The target was a WXG100 family type VII secretion target from Catenulispora.

Target sequence: MVSNINIDSDQINTATTTLNKAVGDIPQQLNNLLNAVNNLLGSKEGGLFLSQSSPAFQTAYKNFNDSLVAAVQTIGSFSQQFTSIANSINGMDESIAKSINGK

Starting minibinder sequence: SSDLEKIKKKIKKALKTLRKFQKKAEKAVDKLYDFKESFEEDADEYEESGDYDEDILEEMKDILKSMKKILKEVDSVLKLVAKIEKMLESL

All structures and all gains, losses and neutral effects described here were computed rather than measured.

In the first trial, the binder substitution Phe21Leu was predicted to hold the target more tightly. Phe21, in the binder's first helix, had rested against target Ala71, Thr74 and Ile75, and leucine kept Thr74 and Ile75. Elsewhere, binder Asp42 met target Phe49 and binder Val77 met target Ile75. A smaller, aliphatic side chain may have let the helices settle together more closely. The variant became the parent sequence, on which subsequent substitutions were made.

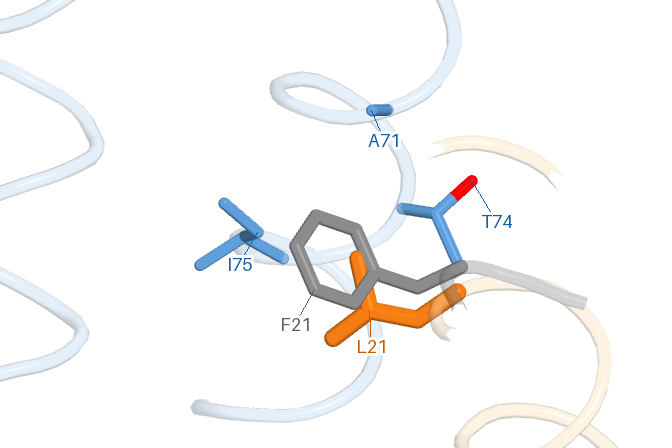
Phe21Leu beside target Ala71, Thr74 and Ile75, with the old side chain gray, the new one orange and target residues blue. Here and below, any dashes link polar atoms that lie close in one sampled model; the discussion ignores those that don't recur across predictions.

Calculations indicated that Leu32Asn, also in the first helix, was roughly neutral toward complex formation. Asparagine preserved leucine's contact with target Phe64, reached target Leu68 and hydrogen-bonded to target Ser67. Hydrogen bonds to target Gln81 and Ser84 disappeared elsewhere, perhaps cancelling the gain. The parent sequence was retained.

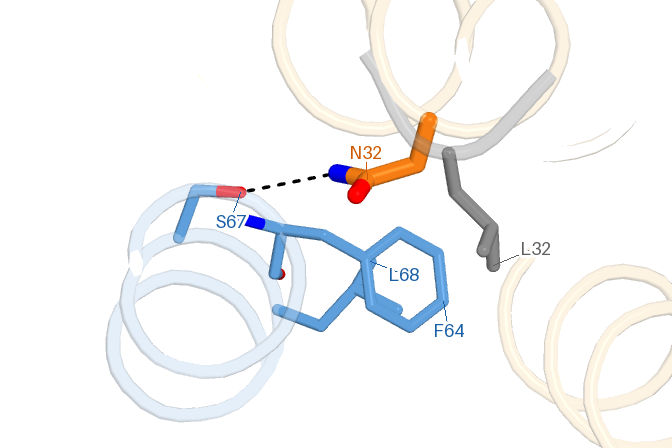
Leu32Asn beside target Phe64, Ser67 and Leu68.

In this binder, Leu21Tyr reduced predicted binding and was discarded. Tyrosine still touched target Thr74 but exchanged target Ile75 for Ser77 and Phe78. Binder Thr17 lost its contact with target Phe78 and its hydrogen bond to target Gln81, suggesting that the bulky ring disturbed a neighbor one helical turn away.

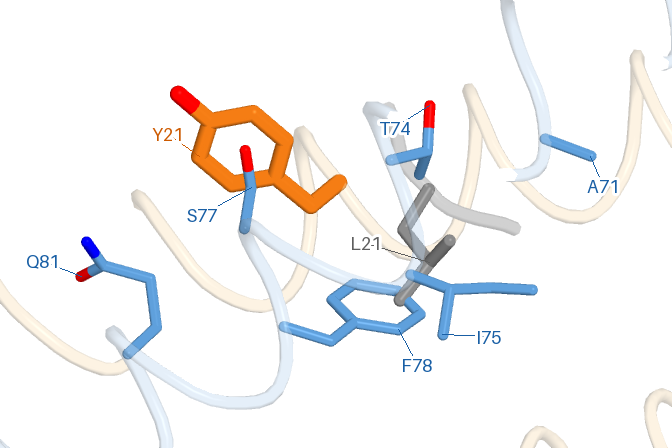
Leu21Tyr beside target Thr74, Ile75, Ser77, Phe78 and Gln81.

The Ser90Leu variant kept about the same modelled affinity and was not carried forward. Serine, near the end of the binder's second helix, had no consistent partner, and leucine only grazed target Asn4. Added hydrophobic surface generally helps only when it can be buried.

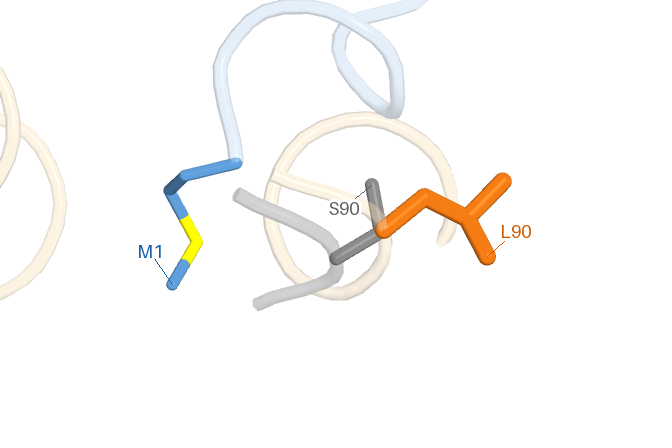
Ser90Leu shown with target Met1.

Val74Ile, in the second helix, was classed as neutral for predicted affinity. Valine had only brushed target Ile26 and Leu68, whereas the longer isoleucine settled against Leu68. The firmer contact brought no clear benefit, so valine stayed.

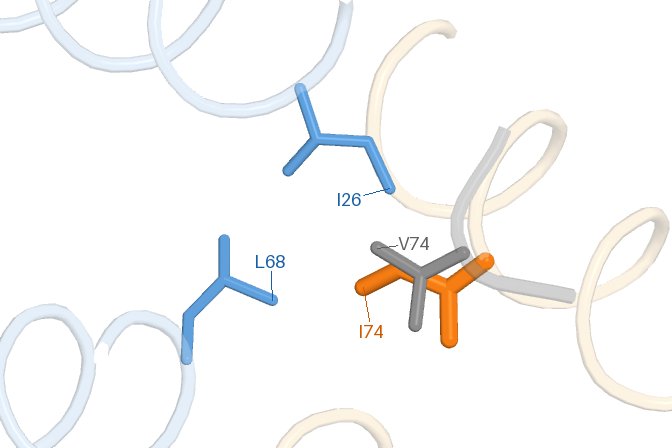
Val74Ile beside target Ile26 and Leu68.

With Ala28Asn included, the binder was expected to underperform the parent sequence. Alanine, in the first helix, had fitted against target Ser67 and Leu68. Asparagine retained only Ser67, and nearby binder Lys31 lost target Asn63. A larger, polar group probably fitted poorly in a space suited to a methyl group, and alanine was kept.

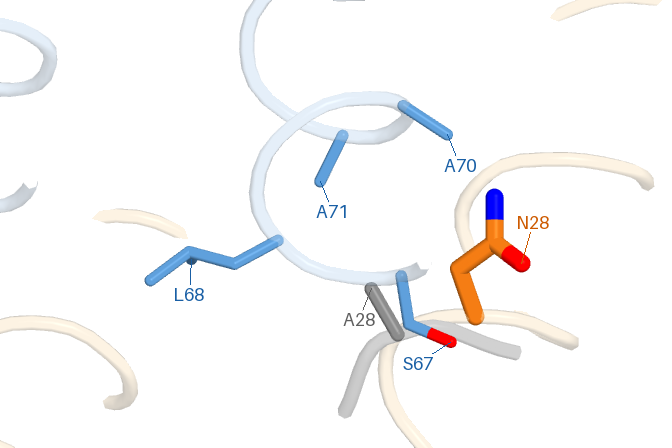
Ala28Asn beside target Ser67, Leu68, Ala70 and Ala71.

Were Leu21His adopted, the target was predicted to be held far more weakly. Histidine kept target Thr74 but gave up target Ile75, and binder Lys10 and Thr17 lost their hydrogen bonds to target Ser84, Ser88 and Gln81. The polar ring apparently made a poor partner for this largely nonpolar patch, with effects extending along the helix. It was rejected.

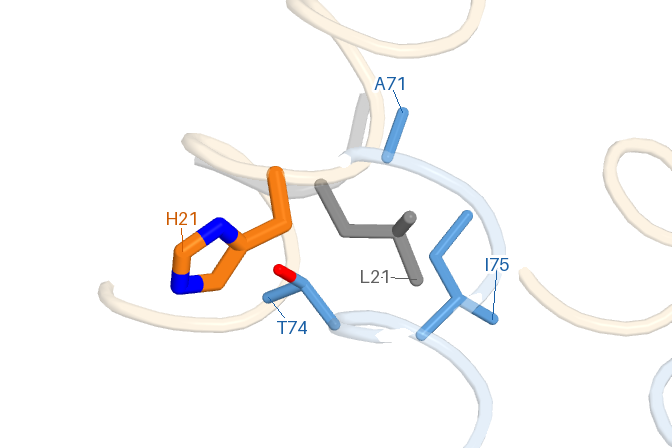
Leu21His beside target Ala71, Thr74 and Ile75.

The calculations indicated that Lys10Trp disfavored complex formation. Lysine, early in the first helix, had lain against target Ile85 while hydrogen-bonding to target Ser84 and Ser88. Tryptophan touched Ile85 and Ser88 but formed neither bond, and binder Ile11 lost its own contact with target Ile85. Lysine was retained, its flexible stem and polar tip seemingly a better match for this mixed surface.

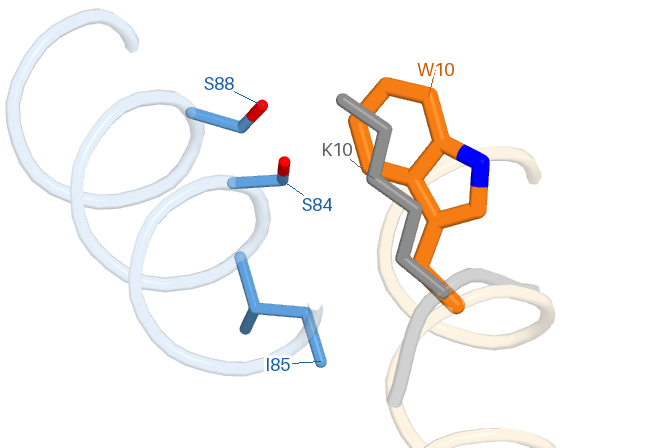
Lys10Trp beside target Ser84, Ile85 and Ser88.

In the same helix, Ala14Tyr sharply reduced computed binding and was set aside. Alanine had sat against target Phe78, whereas tyrosine reached target Ile85 and hydrogen-bonded to target Ser88. The binder shifted on the target, and its Lys10 lost the bonds to target Ser84 and Ser88. The ring probably could not fit where alanine had, and a new hydrogen bond did not repay the disruption.

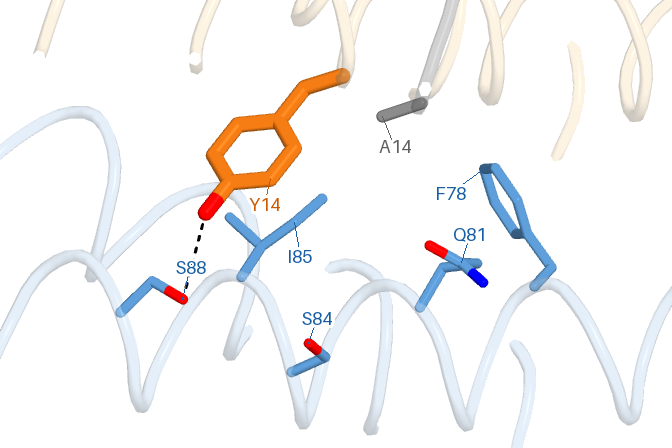
Ala14Tyr beside target Phe78, Gln81, Ser84, Ile85 and Ser88.

The Phe39Leu variant roughly preserved its predicted affinity. Phenylalanine, late in the first helix, had contacted target Leu40 and Phe57. Leucine kept only Phe57, while binder Asp42 gained target Leu50. The aromatic ring thus appeared dispensable, but the parent sequence stood.

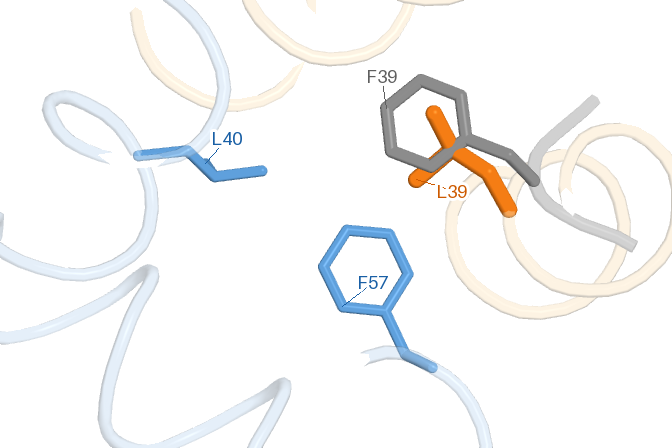
Phe39Leu beside target Leu40 and Phe57.

Met67Val, in the second helix, was classed as affinity-enhancing in the predictions. Both side chains lay against target Leu33, so the local contact did not explain the gain. Elsewhere, binder Phe39 gained target Leu50, binder Asp42 moved from target Phe49 to Leu50, and binder Ile70 lost target Leu33. The shorter side chain may have permitted subtle repacking. Met67Val joined Phe21Leu in the parent sequence.

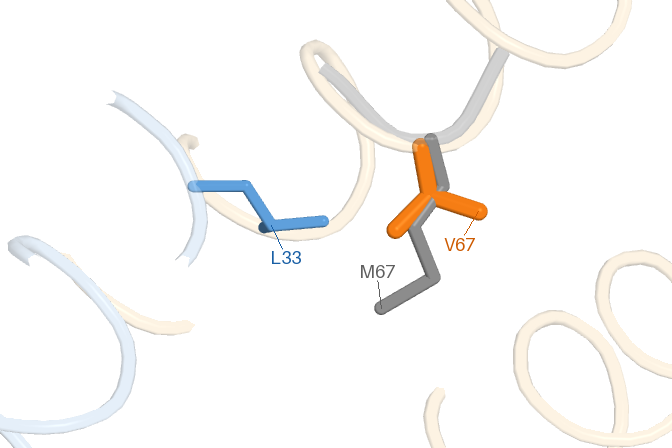
Met67Val beside target Leu33.

With Leu32Asn introduced into this updated background, the binder was expected to fall short of the parent sequence. Asparagine again kept target Phe64 and added Leu68, but this time made no hydrogen bond to target Ser67, and binder Lys31 lost target Phe64. An amide without a polar partner may have been costly among these nonpolar groups. Leucine stayed, and the trial showed that a substitution tolerated in one background need not be tolerated in another.

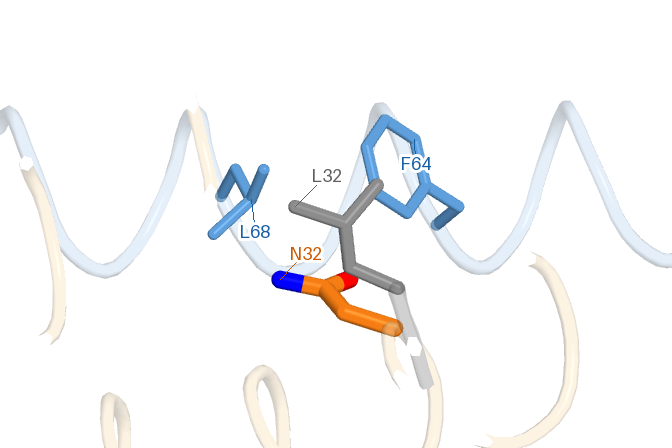
Leu32Asn beside target Phe64 and Leu68.

Adopting Leu21Asp was predicted to loosen the hold on the target. Aspartate kept target Thr74, traded target Ile75 for Phe78 and hydrogen-bonded to target Ser77, while binder Lys10 lost target Ser84, Ile85 and Ser88. Those losses and the cost of partly burying a charge probably outweighed the new bond. Leucine was kept.

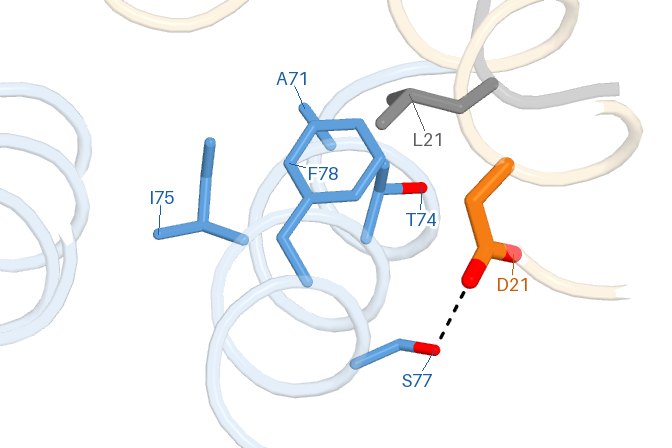
Leu21Asp beside target Thr74, Ile75, Ser77 and Phe78.

According to the calculations, Tyr52Arg was about neutral toward complex formation. From the loop between the binder's helices, both side chains made only glancing contact with target Glu45. An opposite charge apparently offered little without a close pairing, and the substitution was dropped.

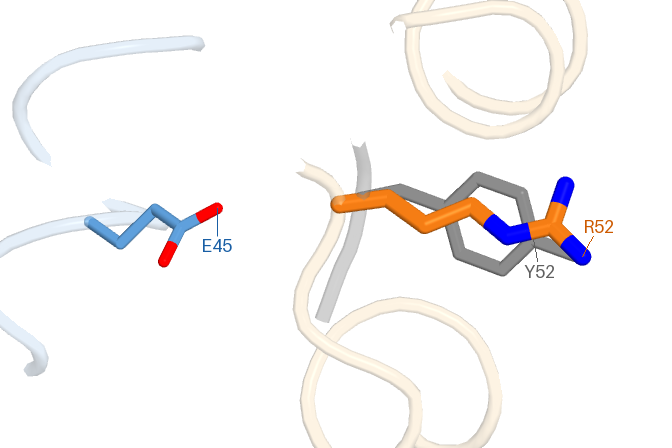
Tyr52Arg near target Glu45.

In the binder's first helix, Lys13Arg did not appreciably alter predicted binding. Arginine preserved the positive charge and, like lysine, only skimmed target Gln81. The parent sequence was unchanged.

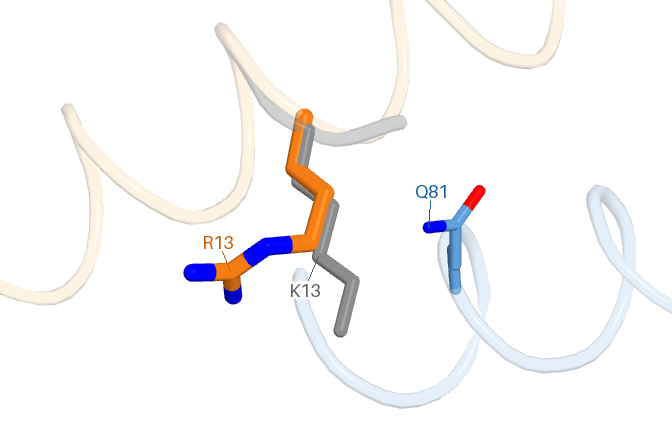
Lys13Arg near target Gln81.

The Phe39Ser variant kept about the same computed affinity and was not adopted. Phenylalanine had rested on target Leu40, Leu50 and Phe57, whereas serine scarcely reached Phe57. Binder Ile56 also lost target Leu40, while binder Leu21 gained target Ala71. The contacts did not explain why so much packing could be spared.

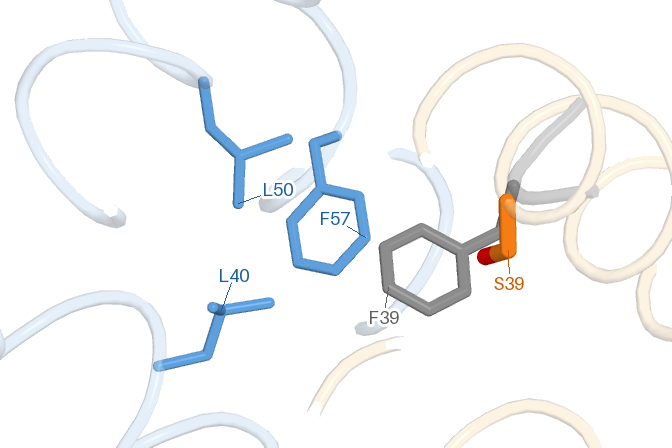
Phe39Ser shown with target Leu40, Leu50 and Phe57.

The best design overall was Phe21Leu/Met67Val. It was predicted to bind far better than the starting minibinder, and its interface was modelled with confidence.

Final sequence: SSDLEKIKKKIKKALKTLRKLQKKAEKAVDKLYDFKESFEEDADEYEESGDYDEDILEEMKDILKSVKKILKEVDSVLKLVAKIEKMLESL

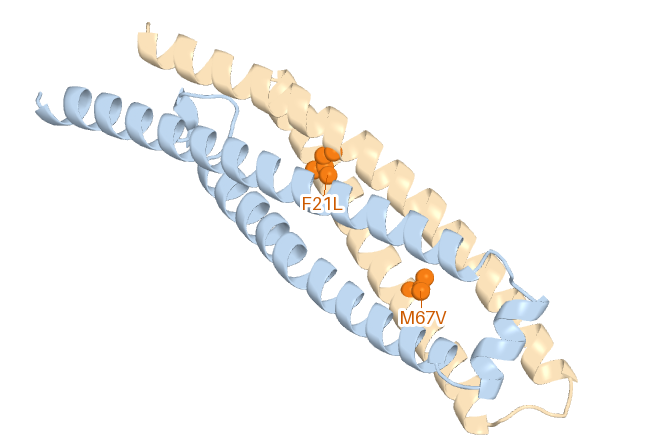
The whole final complex, with the target pale blue, the binder pale orange and the Phe21Leu/Met67Val side chains as orange spheres.

The predictions favored a binder that laid nonpolar side chains of well-matched size along the target's helices. At binder position 21, facing target Thr74 and Ile75, leucine surpassed every aromatic, polar or charged alternative tried. At binder position 67, facing target Leu33, valine surpassed methionine. Small alanines suited binder positions 14 and 28, against target Phe78 and Leu68 respectively, and leucine was the safer choice at position 32, against target Phe64. Binder Phe35, Ile63, Leu80 and Ile84 also made broad nonpolar contacts, although they were not tested.

The predictions also favored keeping the hydrogen bonds from binder Lys10 to target Ser84 and Ser88, and probably that from binder Thr17 to target Gln81, since these were often missing in poorer variants. The substitutions tried at binder positions 13, 39, 52, 74 and 90 made little difference. The choices to avoid were tryptophan at position 10, asparagine at 28 or, alongside Val67, at 32, tyrosine or aspartate at 21 and, above all, histidine at 21 or a bulky tyrosine at 14.